# Designing a minibinder against a mussel lectin domain

The target is a jacalin-type lectin domain-containing protein from the zebra mussel, Dreissena polymorpha. Its site consists mostly of loops, with a few largely hydrophobic strand positions.

Target sequence: MISGAGTLYGNNPIHHGLVHFNTTGQNKSMIITGVKLSCGEHLMAIQMQYNNTWGEKYGLCAPDCVYPVTHVDTNEFDSTEWFNRADVSVIDGFPWALTLHTNKRHLPTCGVHSNEPNSARGASLVGIAGYSGCWLDRLQFIWS

Starting binder, 64 residues: MKDPFALTDEQLQKVVNFLSKFFDAQEESGDTFEETMDKLPKAKQHQFEIYLMLLNRHIKKKLQ

Predicted starting complex, target first:
Amino acid sequence: MISGAGTLYGNNPIHHGLVHFNTTGQNKSMIITGVKLSCGEHLMAIQMQYNNTWGEKYGLCAPDCVYPVTHVDTNEFDSTEWFNRADVSVIDGFPWALTLHTNKRHLPTCGVHSNEPNSARGASLVGIAGYSGCWLDRLQFIWS
Amino acid sequence: MKDPFALTDEQLQKVVNFLSKFFDAQEESGDTFEETMDKLPKAKQHQFEIYLMLLNRHIKKKLQ
């Protein structure tokens, strides 16, 4: 179980055109109330909802990113539900499969997991950080 | 497990078209590679690197 910044998932040589992000605000009253994942055969984008307000989308930086988005999974929840686990498959150096878990359920998998996905656990997710472009190049979970 | 970087013929054409436009622009302008890259918005810089990686991987796999 991890408190603070977890593993930075992604081990690829991409270094041009990256957008660094960190959704963890300085205001500790901000809580995650939802997540939106743009999905296909790969995780393509992630967007967090804080205090019922959607934040910036990370990924899909251009209209012609090569891999299609086949669906968008939107999940919202109240104060009795929080994320406490993330399963990530790093595929050829990219965090391209993600299953988020709450204290109540697991959300639909975005992407296709490898045989041995990485599992990160914390008391409660407070943010995400990483680097993005057409998809997520690196992804880190930040726990309370 | 399926190859997560596999390109369909349609996706391959999209990749080739994007890369060709980049190099055509470089040739037409006479700019260096870095000058051509620096003129692109960040999103297209990322697309260039990703697309080049995907094409190289595609070619390498076909040679196996």

All structures and outcomes here are computed, not measured. Each candidate carries mutations in the binder and is compared with the template, the best design so far.

## Pro4 to Thr, His46 to Trp

Q: Is the Thr4/Trp46 candidate a predicted improvement over the template?

A: No, it's a step backward, with no reliable pose. Pro4, in the binder's opening loop, touches target Ile91. His46, in helix 3, hydrogen-bonds to target Asp137 and the Cys134 backbone, where tryptophan may be too bulky.

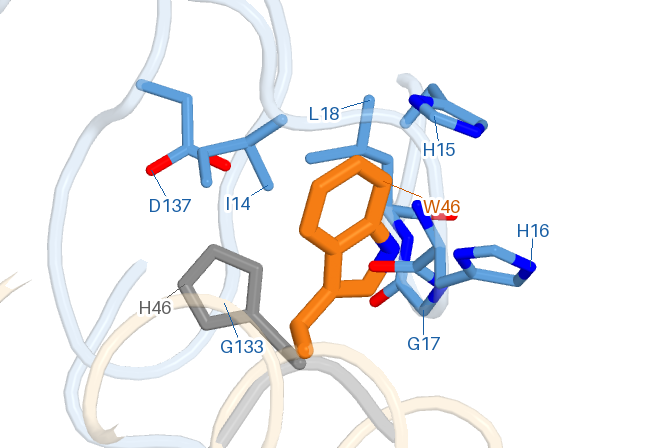
His46 to Trp, overlaid on the template pose near target Gly133 and Asp137, with the old side chain gray, the new orange and the target blue. Here and below, any dashes link polar atoms that lie close in one sampled model; the description keeps to bonds found in a majority of the models.

## Lys14 to Phe, Ala43 to Met

Q: Should we expect Phe14 with Met43 to keep, gain or lose binding?

A: Likely to lose binding, and its placement is uncertain. Lys14 in helix 1 only grazes target Val66, while Ala43 in helix 3 rests against target Cys61. These sparse contacts don't explain the loss.

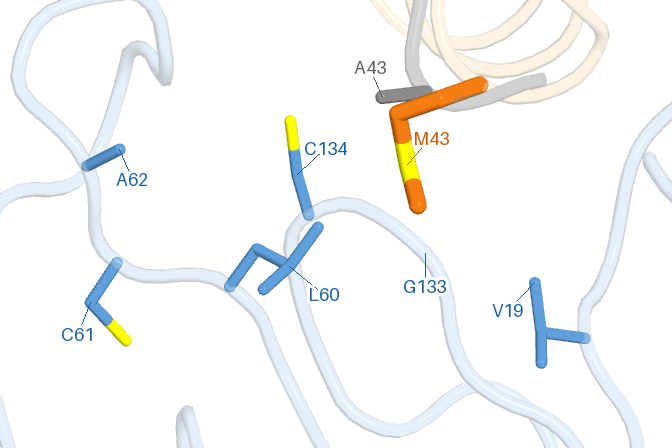
Ala43 to Met near target Cys61 and Ala62.

## Lys44 to Glu, Glu49 to Trp

Q: Would Glu44 and Trp49 hurt how this binder sticks?

A: No, they're predicted to help. Trp49 gives up glutamate's hydrogen bonds to target His15 and His16 but still lies against target Ile14 and His16, which may suit a broad ring. Position 44 makes no lasting contact either way. Elsewhere, binder Lys14 gains a salt bridge to target Asp64. Both mutations enter the template.

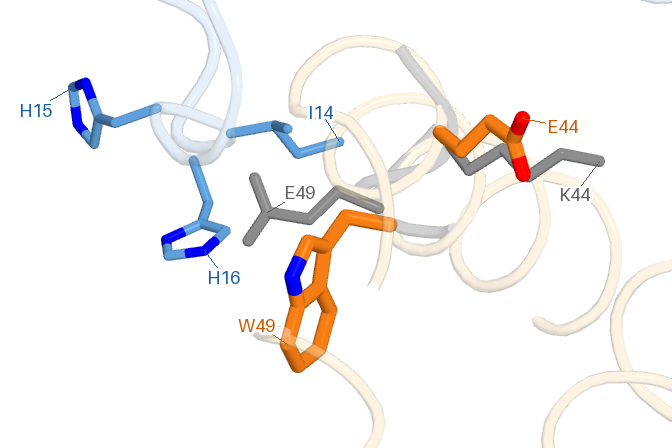
Glu49 to Trp and Lys44 to Glu, with target Ile14, His15 and His16.

## Ala6 to Glu, Ile50 to Met

Q: Does Glu6 with Met50 improve predicted binding?

A: No, it's a setback, without a dependable pose. Ala6 merely brushes target Tyr67, but Ile50 nestles among target Ile14, Phe94 and Trp135. Flexible methionine may fill that hydrophobic patch less snugly.

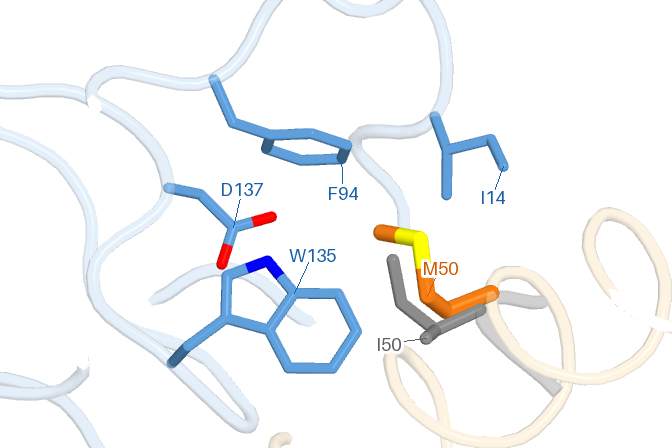
Ile50 to Met among target Ile14, Phe94 and Trp135.

## Gln11 to Phe, Lys14 to Glu

Q: What should we expect from Phe11 with Glu14?

A: A large predicted loss, with no settled pose. Phenylalanine cannot reproduce Gln11's hydrogen bond to the target's Val66 backbone, and Glu14 would put a like charge beside target Asp64, Lys14's salt-bridge partner.

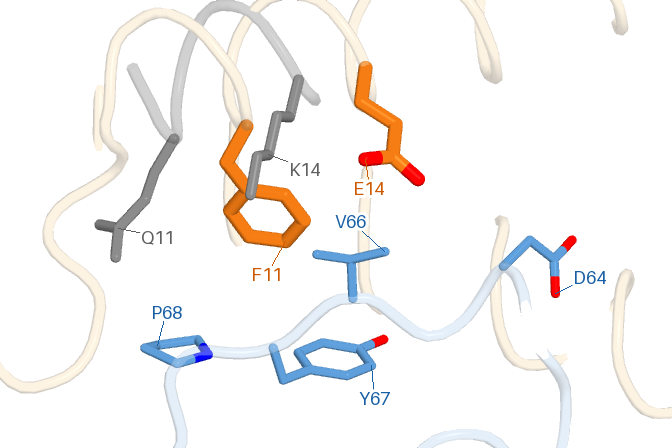
Gln11 to Phe and Lys14 to Glu near target Asp64 and Val66.

## Met37 to Tyr, His46 to Lys, Gln47 to Met

Q: Would Tyr37, Lys46 and Met47 hurt binding?

A: Yes, they're predicted to hurt badly, leaving the pose unresolved. Met37 hardly reaches target His16. Lysine could pair with target Asp137 but lacks His46's flat ring, and methionine forfeits Gln47's hydrogen bond to the target's Asp64 backbone.

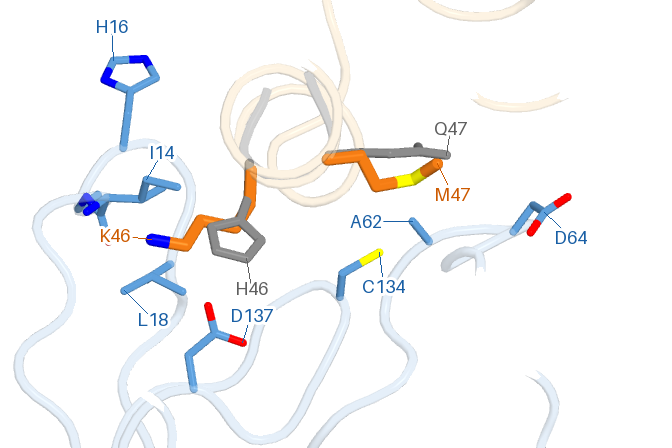
His46 to Lys and Gln47 to Met, overlaid on the template pose near target Asp64 and Asp137.

## Gln11 to Arg, Val15 to Pro

Q: Is the Arg11/Pro15 candidate a modelled improvement?

A: No, it's a long step backward, with no trustworthy placement. Gln11 bonds to target Val66, which Val15 just skims. Proline lacks a backbone amide hydrogen and may disrupt helix 1.

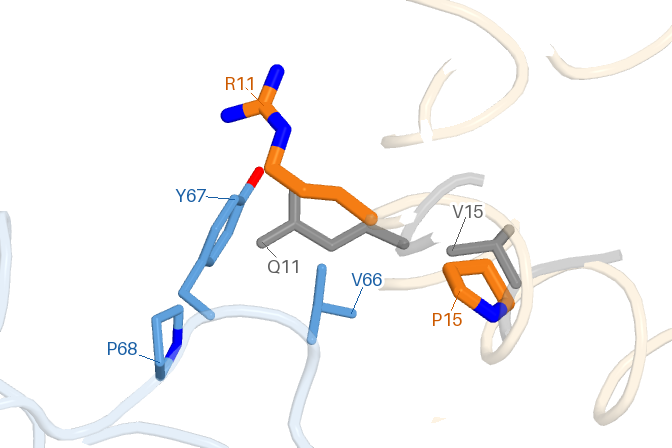
Gln11 to Arg and Val15 to Pro, overlaid on the template pose near target Val66.

## Gln11 to Glu, Lys42 to Leu

Q: Is Glu11 with Leu42 expected to keep, gain or lose binding?

A: Likely to lose a great deal, with the pose in doubt. Glutamate has glutamine's shape but cannot donate a hydrogen bond to the target's Val66 backbone. Replacing Lys42, which touches target Gly17, may also contribute.

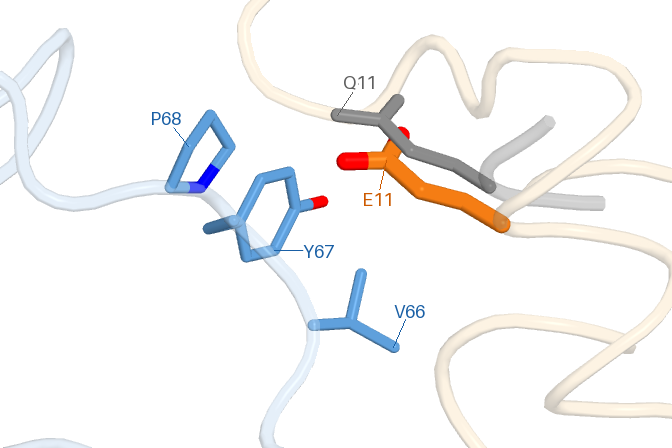
Gln11 to Glu beside target Val66 and Tyr67.

## Pro4 to Tyr, Lys42 to Pro, Tyr51 to His

Q: Would Tyr4, Pro42 and His51 hurt binding?

A: No, they should help greatly, by prediction. Tyr4 keeps proline's contacts with target His42, Ile91 and Trp96, and adds a hydrogen bond to the target's Val112 backbone. Pro42, early in helix 3 where proline is often tolerated, touches target Val19 as well as Gly17. His51 stays against target Val66 but loses a hydrogen bond to the Asp64 backbone. All three join the template and share the credit.

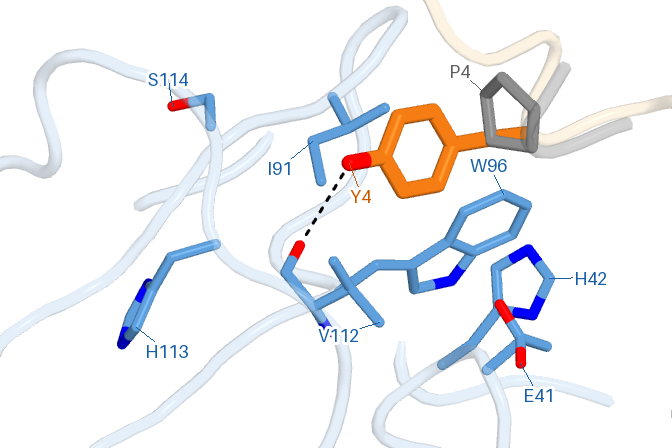
Pro4 to Tyr with target Ile91, Trp96 and Val112.

## Ala25 to Ser, Leu40 to Met, His46 to Ser

Q: Do Ser25, Met40 and Ser46 improve predicted binding?

A: No, they fall far behind. Positions 25 and 40 have no regular target contact. Little Ser46 still touches target Gly17 and Leu18 but loses the hydrogen bonds to Cys134 and Asp137. The binder shifts, and its opening loop loses backbone hydrogen bonds too.

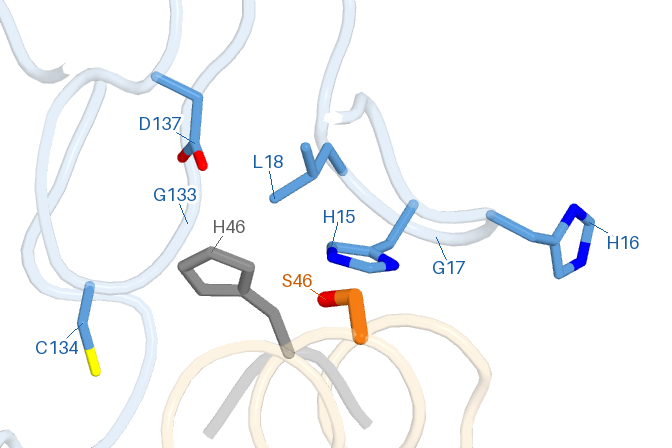
His46 to Ser near target Gly17, Cys134 and Asp137.

## Ala6 to Ile, Leu7 to Ile, His46 to Phe

Q: What is the forecast for Ile6, Ile7 and Phe46?

A: A steep loss, with no clear pose. Binder positions 6 and 7 lie by target Tyr67. Phenylalanine offers a ring at 46 but no nitrogen to bond with target Asp137, suggesting that a ring alone is insufficient.

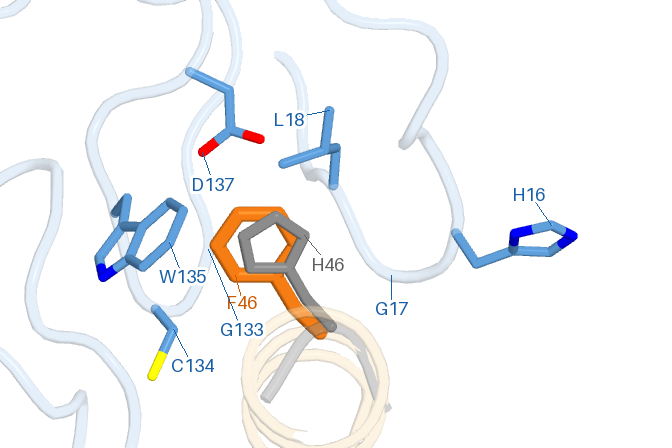
His46 to Phe, overlaid on the template pose near target Cys134 and Asp137.

## Tyr4 to His, Glu44 to Asp

Q: Would His4 and Asp44 hurt binding?

A: Yes, severely in the prediction, and the placement is unreliable. Both side chains shorten, so His4 may not span from target Ile91 to Val112, and Asp44 may miss target Pro63, which Glu44 now touches.

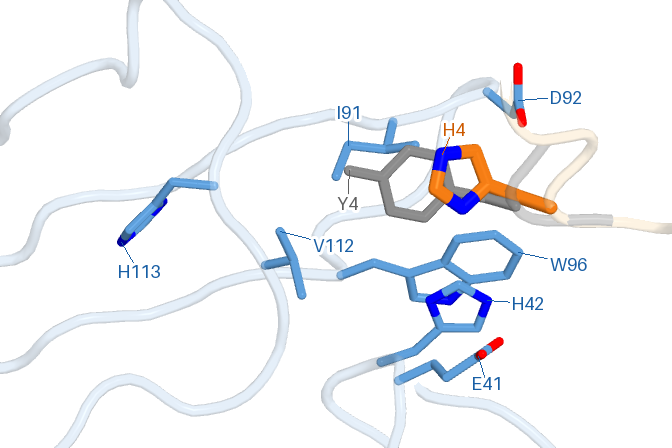
Tyr4 to His near target Ile91, Trp96 and Val112.

## Phe5 to His, Leu7 to Met

Q: Is the His5/Met7 candidate a predicted improvement?

A: No, it's far worse. Phe5 contacts target Asp92, Phe94, Trp96 and Trp135, and its backbone bonds to Tyr67; His5 retains only Trp96. Met7 loosens the hold on target Tyr67. This aromatic patch seems to prefer a nonpolar ring.

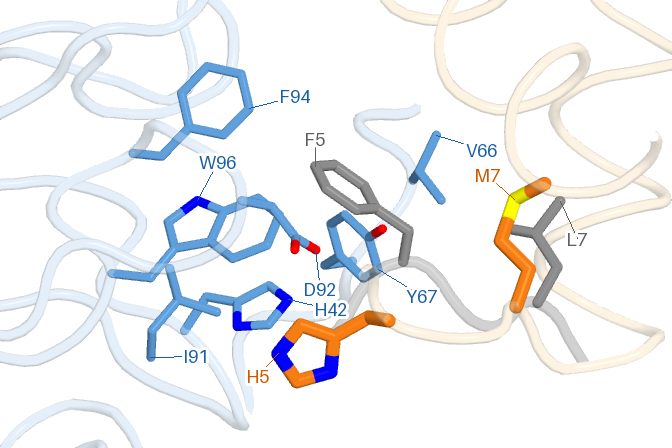
Phe5 to His and Leu7 to Met near target Tyr67, Phe94 and Trp96.

## His51 to Phe, Met53 to Asn

Q: Should Phe51 with Asn53 keep, gain or lose binding?

A: It is predicted to lose heavily. Phe51 adds target Asp64 to its Val66 contact, but polar Asn53 leaves target Ile14 and Trp135 for His15. The binder moves, and its opening loop loses backbone bonds to target His42 and Tyr67.

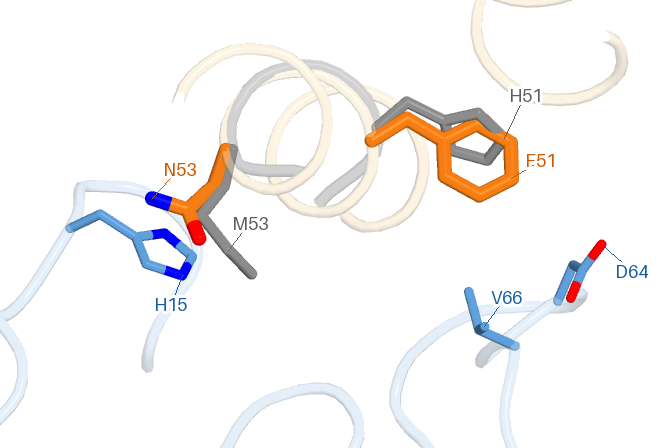
Met53 to Asn and His51 to Phe near target His15, Asp64 and Val66, with the old binder overlaid on the new pose.

## Phe5 to Tyr, Ala43 to Asp

Q: Would Tyr5 and Asp43 hurt binding?

A: Yes, they're predicted to hurt sharply, and no firm pose emerges. Tyr5 would bring a hydroxyl into the target's aromatic patch, and Asp43 a charge against target Cys61 and Gly133. Either could be costly to bury.

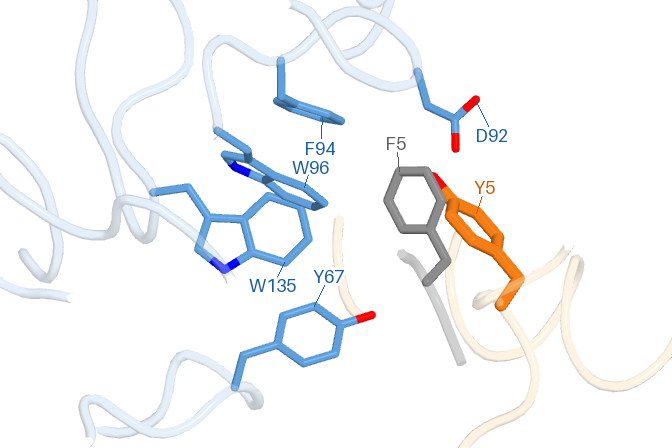
Phe5 to Tyr, overlaid on the template pose near target Phe94 and Trp96.

## Ala43 to Leu, Arg57 to Lys

Q: Is the Leu43/Lys57 candidate a modelled improvement?

A: Yes, an improvement. Leu43 keeps target Cys61 and trades Gly133 for Ala62, a small nonpolar surface that may suit leucine. Lys57 preserves the salt bridge to target Asp92. Binder Tyr4 gains a hydrogen bond to the target's His113 backbone, although His46 loses its bond to target Cys134. Both mutations are carried forward.

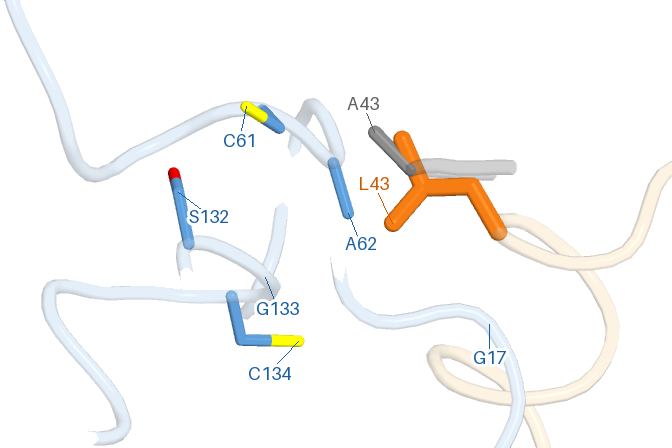
Ala43 to Leu beside target Cys61 and Ala62.

## Tyr4 to Lys, Met53 to Tyr

Q: What do we expect of Lys4 with Tyr53?

A: A large predicted loss. Lys4 retains only target Ile91, giving up Trp96 and the hydrogen bonds to His42 and the Val112 to Ser114 backbone. Tyr53 leaves target Phe94 and gains bonds to Asn12 and Asp92, apparently too little compensation.

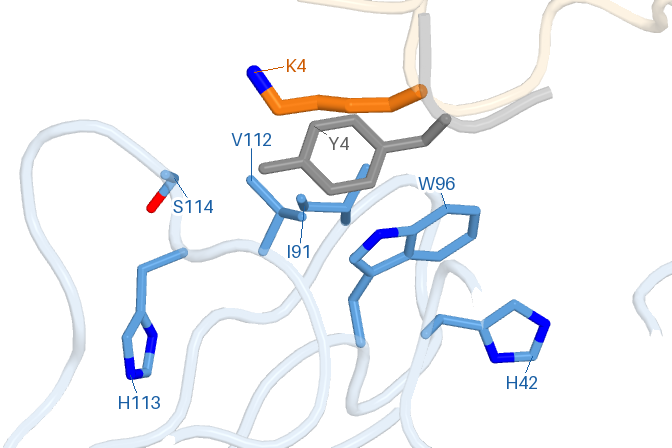
Tyr4 to Lys near target Ile91, Trp96 and Val112.

## Gln45 to Met, Gln47 to Asn

Q: Would Met45 and Asn47 hurt binding?

A: Yes, they're predicted to hurt. Met45 still touches target His16 but loses glutamine's hydrogen bond to it. Shorter Asn47 exchanges contact with target Cys65 for a bond to the Pro63 backbone. The template stands.

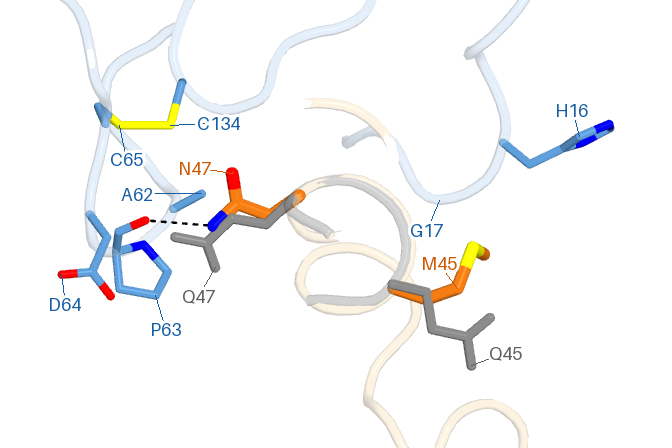
Gln47 to Asn and Gln45 to Met near target His16, Pro63 and Cys65.

## What this target wants

The best design carries Tyr4, Pro42, Leu43, Glu44, Trp49, His51 and Lys57. It is predicted to bind far better than the start, with a confidently modelled interface.

Final sequence: MKDYFALTDEQLQKVVNFLSKFFDAQEESGDTFEETMDKLPPLEQHQFWIHLMLLNKHIKKKLQ

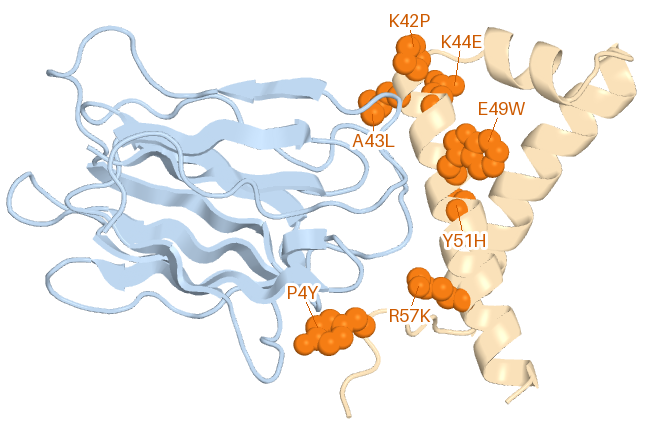
The final complex, with the target pale blue, the binder pale orange and the changed side chains as orange spheres.

Mutations always come in groups here, so individual preferences are inferences. In the binder's opening loop, the predictions favor Tyr4, whose ring meets target Ile91 and Trp96 and whose hydroxyl can reach the backbone around Val112. Phe5 supplies a nonpolar ring for target Phe94 and Trp96. Neutral Gln11 in helix 1 suits target Val66.

In helix 3, they favor His46, a compact ring that hydrogen-bonds to target Asp137, and Gln45, which bonds to target His16. Hydrophobic Trp49, Ile50 and Met53 cover the patch around target Ile14, Leu43 meets target Cys61, and a positive charge at 57 pairs with target Asp92.

The predictions argue against replacing binder Tyr4, Phe5, Gln11 or His46, placing proline within helix 1, or putting charged or polar groups against the target's nonpolar patches.